The surface of molybdopterin converting factor subunit 1 from Chara braunii poses a mixed chemical problem. Aromatic and aliphatic side chains lie among charged ones, so a binder has to cover nonpolar surface without stranding polar groups, which give up water when buried.

Target sequence: MPAKIKVRVLFFALVKELLGKAATTMELDEGTDTARLLQLLTTKFPALKSISGSVMIAVNREYVYSPVRINNGDEIAFFPPISGG

The starting design is a 92-residue minibinder: GKERIKVIIDLKTNKVKVYDENGNELEKKLLGVQKRPKSDKKEVKTYTILVKDNGKKAIIVVTIERDKKTKELKVTPEAYEPFLEIEVEVIN

Predicted starting complex, target first:
């Protein structure tokens, strides 16, 4: 059976507006990375679909440029895309 | 008790400067600017900024909503760090 991890997910600015909340706690399968987390969030909150390919992500206050593995107790933050029009 | 910083944002050029409480300019990286209309009457810009001070890093998000008719601004600073106090000056 897959092990579970618990994480705290934070949402800023437009991301917060689209989801209607500033934070949530999530249980994830061990081995989940930030790309998979974004997929899960987009399924749960379809409003994210329009920006999901370009959101900025931080793990434990460190900006990440590519998918990284998430560990139990991690804090993952999502910020608006870098370009808008 | 809290660490205070001042952020100056030029809305036309998207240039950002960050200063500590004593007026010293801090190293920063503008990670992103998102511009969107909120409605027919309002537009919004969000600046995501990495600030560095003596090897310490902080992520700041500043949302500026502008009323297209009145030009009135609503400025909402957010910090990932709960101990940061952020003052924003906007050049409009």
């Amino acid at each position: 059976m897959p092990a579970k991890i618990k994480v705290r997910v934070l949402f800023f600015a437009l991301v917060k507006e689209l989801l209607g909340k500033a934070a949530t706690t999530m249980e994830l399968d061990e081995g989940t990375d930030t790309a998979r987390l974004l997929q899960l969030l987009t399924t749960k909150f379809p409003a994210l679909k329009s920006i999901s390919g370009s959101v900025m992500i931080a793990v434990n206050r460190e900006y990440v440029y590519s998918p990284v593995r998430i560990n139990n107790g991690d804090e993952i933050a999502f910020f608006p895309p870098i370009s808008g029009g | 008790g809290k660490e205070r910083i001042k952020v100056i944002i030029d809305l036309k050029t998207n240039k950002v400067k960050v200063y500590d409480e004593n007026g010293n300019e801090l190293e920063k990286k503008l990670l992103g600017v998102q511009k969107r209309p909120k409605s027919d009457k309002k537009e919004v810009k969000t600046y995501t900024i990495l600030v560095k001070d003596n090897g310490k890093k902080a992520i700041i998000v500043v949302t500026i909503e502008r009323d297209k008719k009145t030009k009135e601004l609503k400025v909402t600073p957010e910090a990932y760090e709960p101990f940061l106090e952020i003052e924003v000056e906007v050049i409009n």

Every structure and binding effect described here is a computational prediction, not a measurement. Each variant mutates the incumbent, the best binder so far, and is compared with it.

## Variant 1: Q34M/K35Y

In the binder's third strand, Gln34 rests on target Pro80, and Lys35 grazes target Gly84 and Gly85. With Q34M/K35Y, predicted affinity stays about where it was. Met34 reaches target Leu14, Pro80 and Pro81, while Tyr35 only brushes target Ser83. The wider nonpolar contact brings no evident gain, and the starting design remains the incumbent.

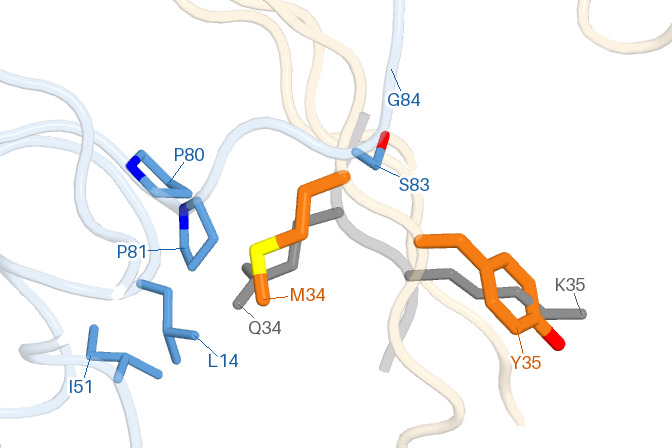
Q34M/K35Y near target Leu14, Pro80, Pro81 and Ser83, with old side chains gray, new ones orange and target residues blue. Here and below, any dashes link polar atoms that lie close in one sampled model; the text follows the consensus of the predictions, so the two can differ.

## Variant 2: Y80M

Binder loop residue Tyr80 lies against target Leu10, Phe12, Arg61, Glu75, Ala77 and Phe79, hydrogen bonding to Glu75 and the Arg61 backbone. The thing to know about Y80M is that it strengthens the predicted interaction. Met80 keeps the same neighbors without either hydrogen bond. A flexible thioether may fit this largely nonpolar pocket better than a rigid phenol. Y80M is carried forward.

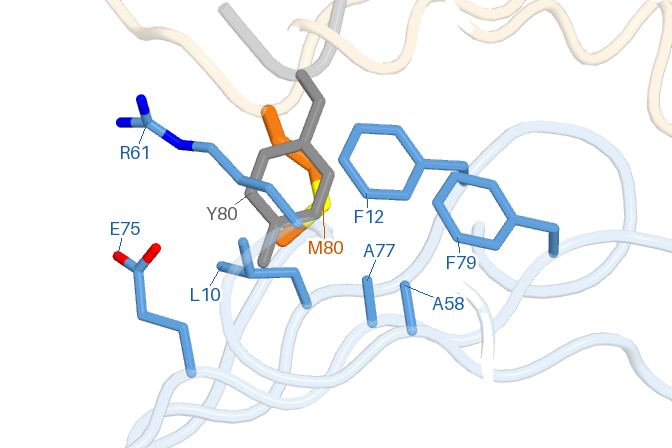
Y80M among target Leu10, Phe12, Arg61, Glu75, Ala77 and Phe79.

## Variant 3: E81N

Next along the binder loop, Glu81 forms a salt bridge with target Arg61. E81N, compared with the incumbent, is predicted to preserve affinity. Asn81 still touches Arg61 without the charge pairing, which suggests that this bridge contributes little. The incumbent stands.

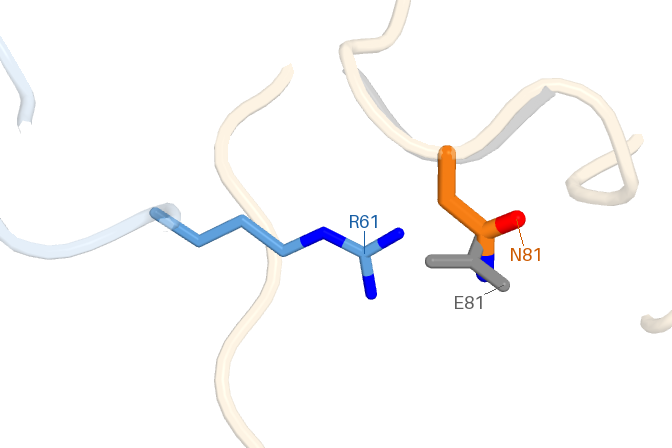
E81N beside target Arg61.

## Variant 4: E78I

Glu78, in the binder's sixth strand, leans on target Phe12, hydrogen bonds to the target Ala13 backbone and pairs with target Lys16. Should E78I be made, recognition of the target is expected to deteriorate sharply. No reliable bound arrangement emerges. Isoleucine can supply neither polar interaction, a likely cause of the collapse.

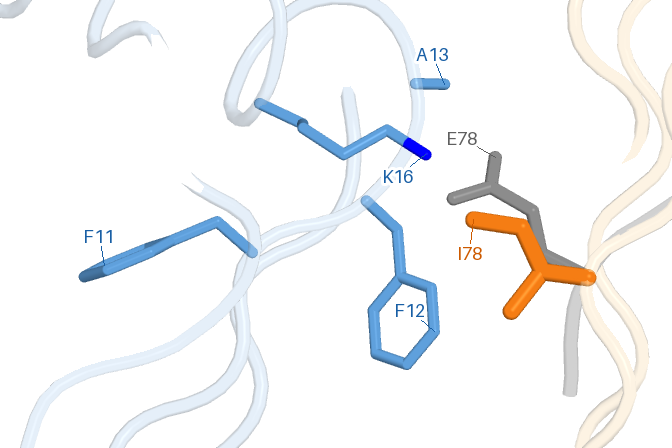
E78I overlaid on the earlier design's pose, near target Phe12, Ala13 and Lys16.

## Variant 5: R36V/E78I

Binder Arg36, in the third strand, touches target Leu14 and pairs with target Glu17, while binder Glu78 engages target Phe12, Ala13 and Lys16. The R36V/E78I change badly hurts predicted binding. The complex again cannot be placed with confidence. Since E78I does this alone, the effect of Val36 is unreadable.

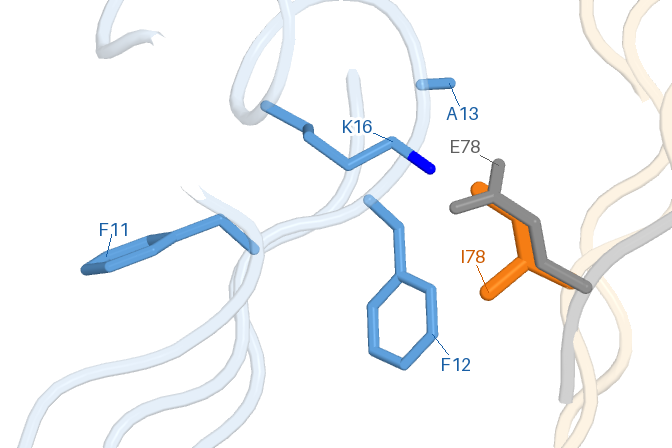
E78I from this variant, overlaid on the earlier design's pose beside target Phe12, Ala13 and Lys16.

## Variant 6: E78Q

An amide replaces the carboxylate that binder Glu78 presents to target Ala13 and Lys16. The computed outcome for binding is a steep decline, with no dependable pose. Glutamine retains the size and can still hydrogen bond, so the negative charge itself appears to matter.

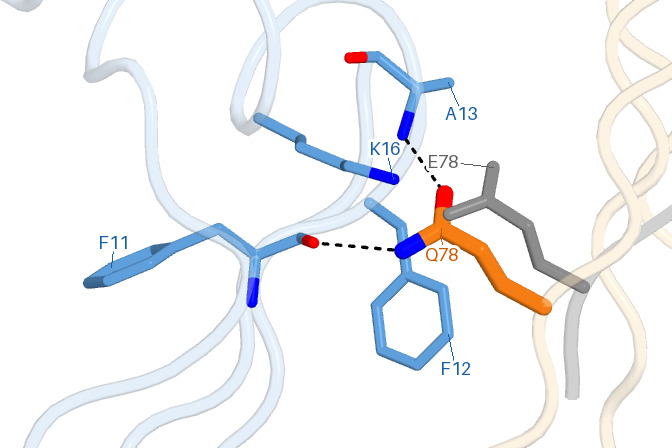
E78Q with target Phe11, Phe12, Ala13 and Lys16.

## Variant 7: T48Y

Thr48, in the binder's fourth strand, sits against target Met56 and Phe79. With T48Y, predicted affinity falls a long way. The binding geometry becomes uncertain, leaving no new contacts to interpret. Plausibly, a space suited to a small, branched threonine cannot take an aromatic ring.

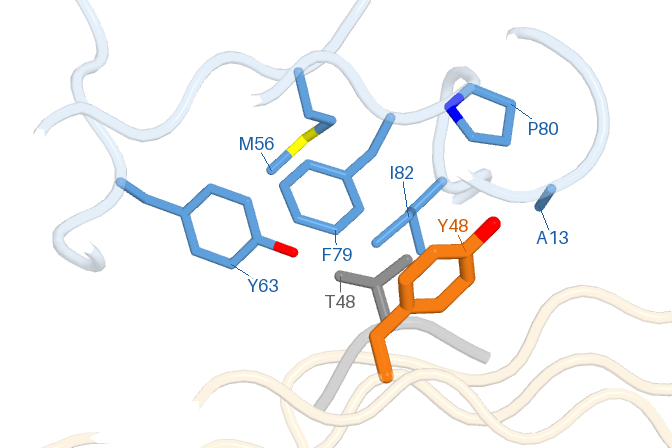
T48Y near target Met56, Tyr63, Phe79 and Ile82.

## Variant 8: T46G/E78R

In the incumbent, fourth-strand Thr46 contacts target Pro80, and Glu78 meets target Phe12, Ala13 and Lys16. The thing to know about T46G/E78R is that it greatly weakens the modelled interaction. No convincing complex forms. Arginine would bring positive charge toward Lys16, and glycine may loosen the strand, but their effects cannot be separated.

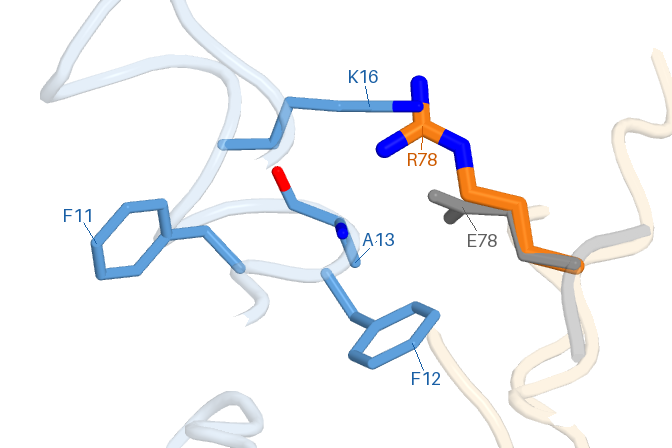
E78R overlaid on the earlier design's pose, near target Phe12, Ala13 and Lys16.

## Variant 9: K35R/T48Q

Binder Lys35 just brushes target Ser83, and binder Thr48 contacts target Met56 and Phe79. K35R/T48Q, set against the incumbent, is predicted to reduce affinity. Arg35 finds no stable partner, and Gln48 keeps only Phe79. Binder Val33 also loses its backbone hydrogen bond with target Ser83, Thr46 leaves target Pro80, and Met80 leaves target Phe79. A longer residue at 48 may shift the binder, though Arg35 could share responsibility.

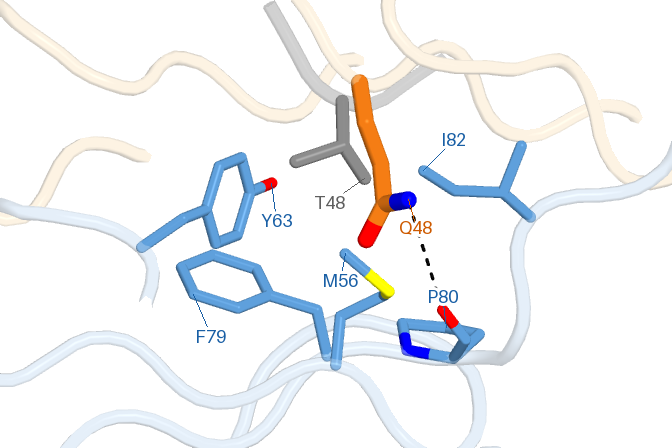
T48Q near target Met56, Phe79 and Pro80.

## Variant 10: V33S/E81R

Val33, in the binder's third strand, shares a backbone hydrogen bond with target Ser83, and binder Glu81 pairs with target Arg61. Should V33S/E81R be made, recognition is predicted to deteriorate. Ser33 keeps that bond and adds another to Ser83, but Arg81 puts positive charge beside Arg61, and binder Gln34 and Thr46 both leave target Pro80. Repulsion is a reasonable suspect, although serine's weaker preference for strands may also count.

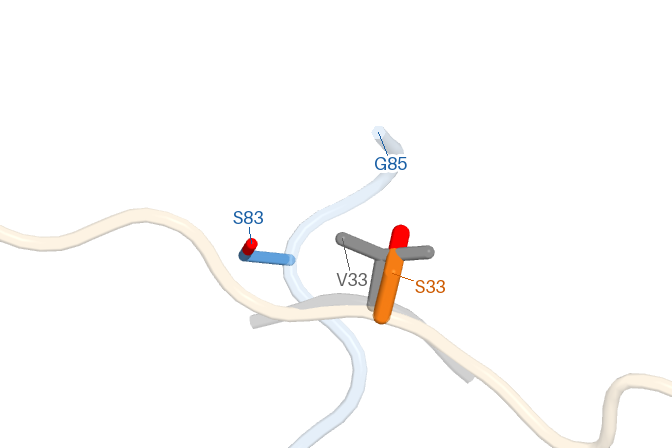
V33S beside target Ser83 and Gly85.

## Variant 11: K35I/A58D

Binder Lys35 makes only glancing contact with target Ser83, and Ala58, in the binder's fifth strand, has no steady partner. The K35I/A58D change helps predicted binding greatly. The Ile35 backbone hydrogen bonds to Ser83, and Asp58 grazes target Arg61. Branched isoleucine may steady the strand, while aspartate may offer favorable charge. These modest contacts do not fully explain so large a gain, and neither mutation is isolated. Both join Y80M in the incumbent.

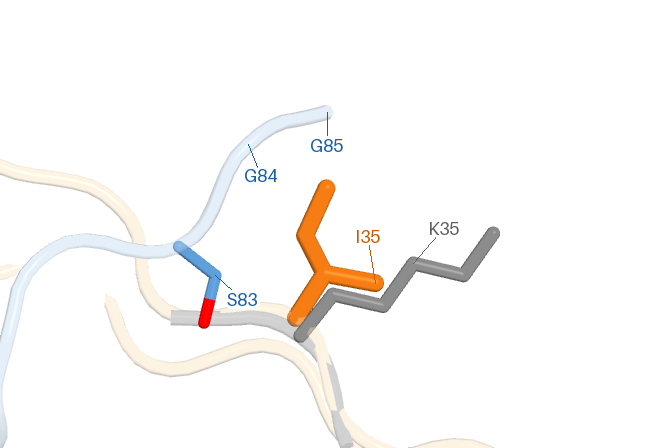
K35I beside target Ser83, Gly84 and Gly85.

## Variant 12: R36I

Isoleucine replaces binder Arg36, which lies on target Leu14 and forms a salt bridge with target Glu17. The predicted outcome for binding is a decline. Ile36 holds no lasting contact with the target. It seems too short to reach Leu14, and it has no charge to offer Glu17.

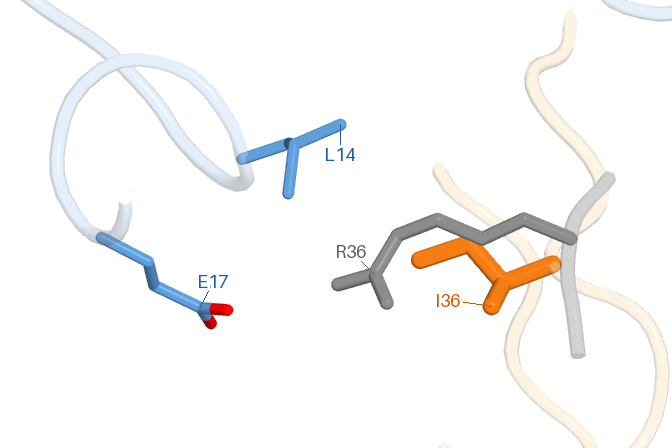
R36I near target Leu14 and Glu17.

## Variant 13: Q34H

Binder Gln34 now rests on target Pro80 and Pro81. With Q34H, computed affinity is essentially unchanged. His34 covers the same prolines, and binder Ile35 gains packing against target Ser83. The prolines apparently accept a ring as readily as an amide. The incumbent keeps Gln34.

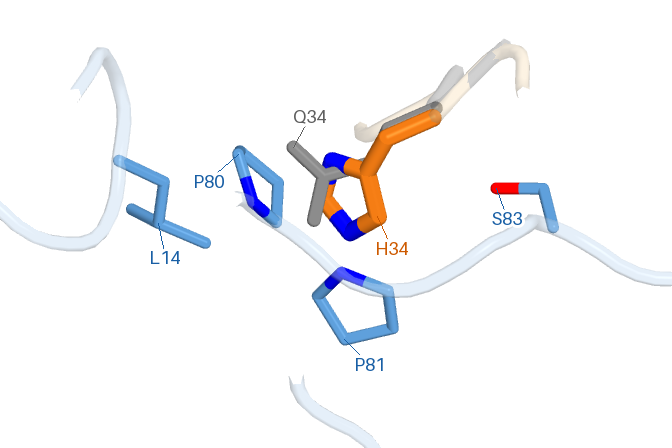
Q34H against target Pro80 and Pro81, with Leu14 and Ser83 nearby.

## Variant 14: Q34H/E81N

Binder Gln34 contacts target Pro80 and Pro81, while binder Glu81 pairs with target Arg61. The thing to know about Q34H/E81N is that it leaves the predicted interaction much as it was. His34 and Asn81 retain those neighbors, and the salt bridge again looks dispensable. Neither mutation is adopted.

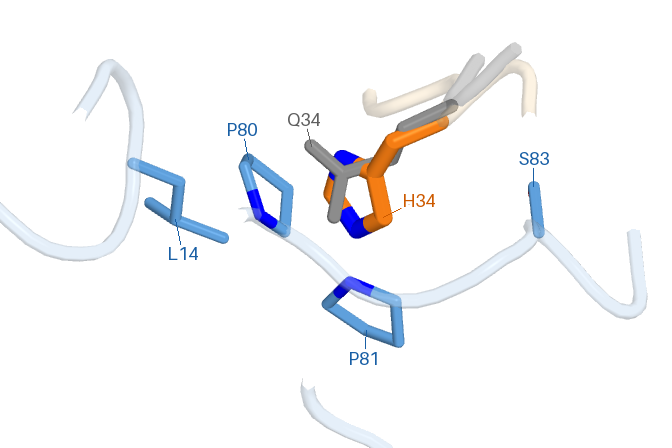
Q34H from this variant, near target Leu14, Pro80, Pro81 and Ser83.

## Variant 15: Q34F/R36F

Binder Gln34 touches target Pro80 and Pro81, and binder Arg36 spans target Leu14 and Glu17. Q34F/R36F, compared with the incumbent, is predicted to lower affinity. Both rings reach Leu14 and Phe34 keeps the prolines, but the Glu17 bridge disappears and binder Met80 loses target Leu10. Given R36I, the missing charge is the likelier cause, though Phe34 is untested alone.

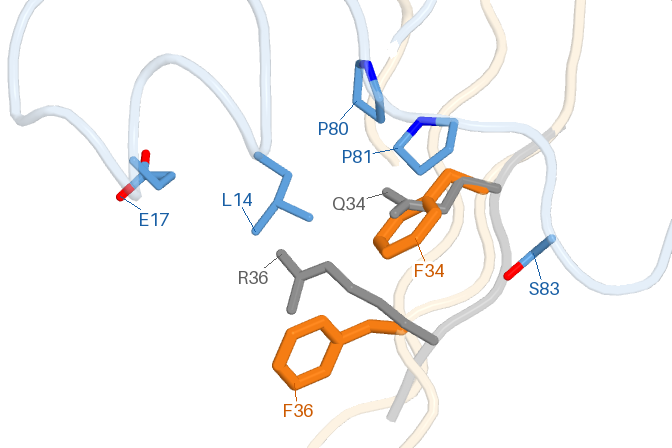
Q34F/R36F near target Leu14, Glu17, Pro80 and Pro81.

## Variant 16: K57P

Lys57, in the binder's fifth strand, forms a salt bridge with target Glu62. Should K57P be made, recognition is expected to continue largely unaltered. Pro57 touches target Arg61 and Glu62, while binder Ile59 loses Arg61. The bridge may be worth little, or the new packing may offset its loss. Lys57 stays.

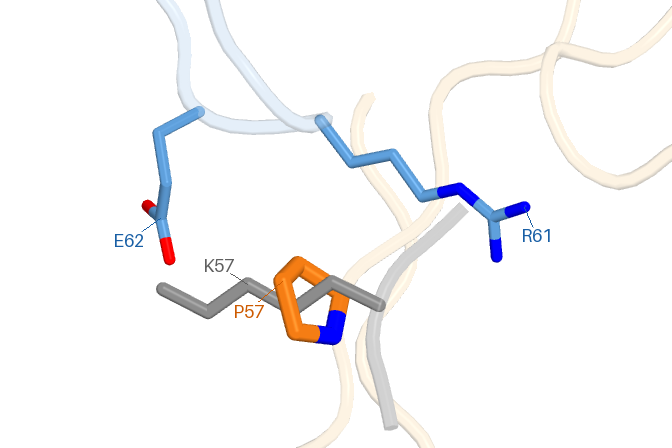
K57P beside target Arg61 and Glu62.

## Variant 17: R36Y/K57P

Binder Arg36 contacts target Leu14 and pairs with target Glu17, while binder Lys57 pairs with target Glu62. The R36Y/K57P change hurts modelled binding. Tyr36 keeps only Leu14, Pro57 touches target Arg61 and Glu62, and binder Met80 loses target Leu10. Because K57P alone is neutral, Tyr36 is the probable cause: covering Leu14 does not seem to replace the charge pair.

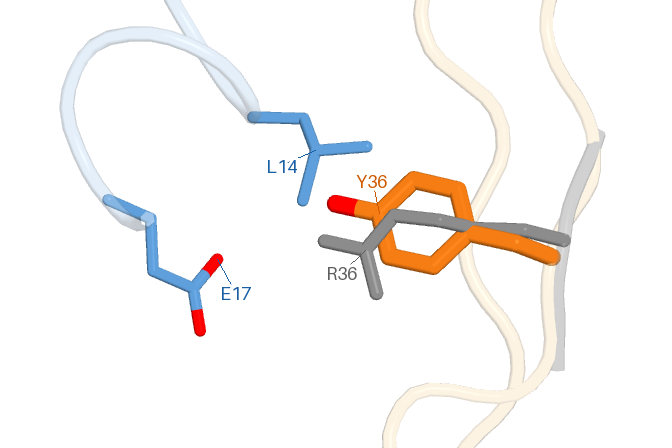
R36Y near target Leu14 and Glu17.

## What the predictions favor

The best design is variant 11, carrying K35I/A58D/Y80M. It has a confidently modelled interface and is predicted to bind far better than the starting design.

Final sequence: GKERIKVIIDLKTNKVKVYDENGNELEKKLLGVQIRPKSDKKEVKTYTILVKDNGKKDIIVVTIERDKKTKELKVTPEAMEPFLEIEVEVIN

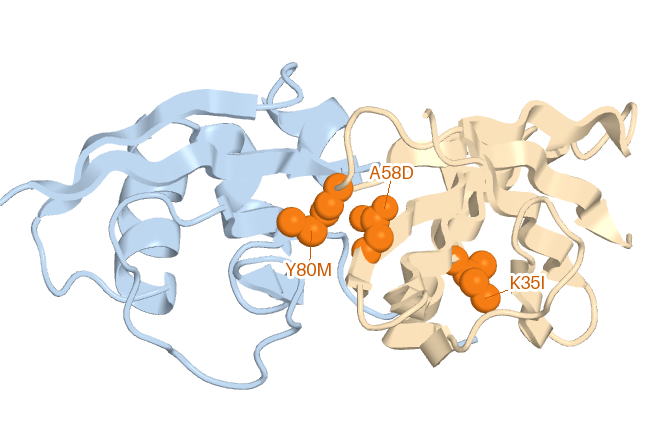
The final complex, with the target pale blue, the binder pale orange and side chains that differ from the start as orange spheres.

The predictions favor a nonpolar center with particular charges around it. Binder Met80 suits the pocket around target Leu10, Phe12 and Phe79 better than tyrosine does. Binder Ile59 and Val61 also cover Phe79, though neither is varied. Binder position 48 appears to need a small residue such as threonine against target Met56 and Phe79.

Among the charges, binder Glu78 matters most, facing target Lys16 and the Ala13 backbone, and even glutamine fails to replace it. Binder Arg36 is preferred opposite target Glu17. Ile35 and Asp58 are favored as a pair, with the binder backbone at 33 and 35 hydrogen bonding to target Ser83.

Binder positions 34, 57 and 81 are more forgiving, accepting histidine, proline and asparagine respectively. The predictions argue against removing the charge at 78 or 36, adding bulk at 48 and, less certainly, placing a positive residue at 81 beside target Arg61.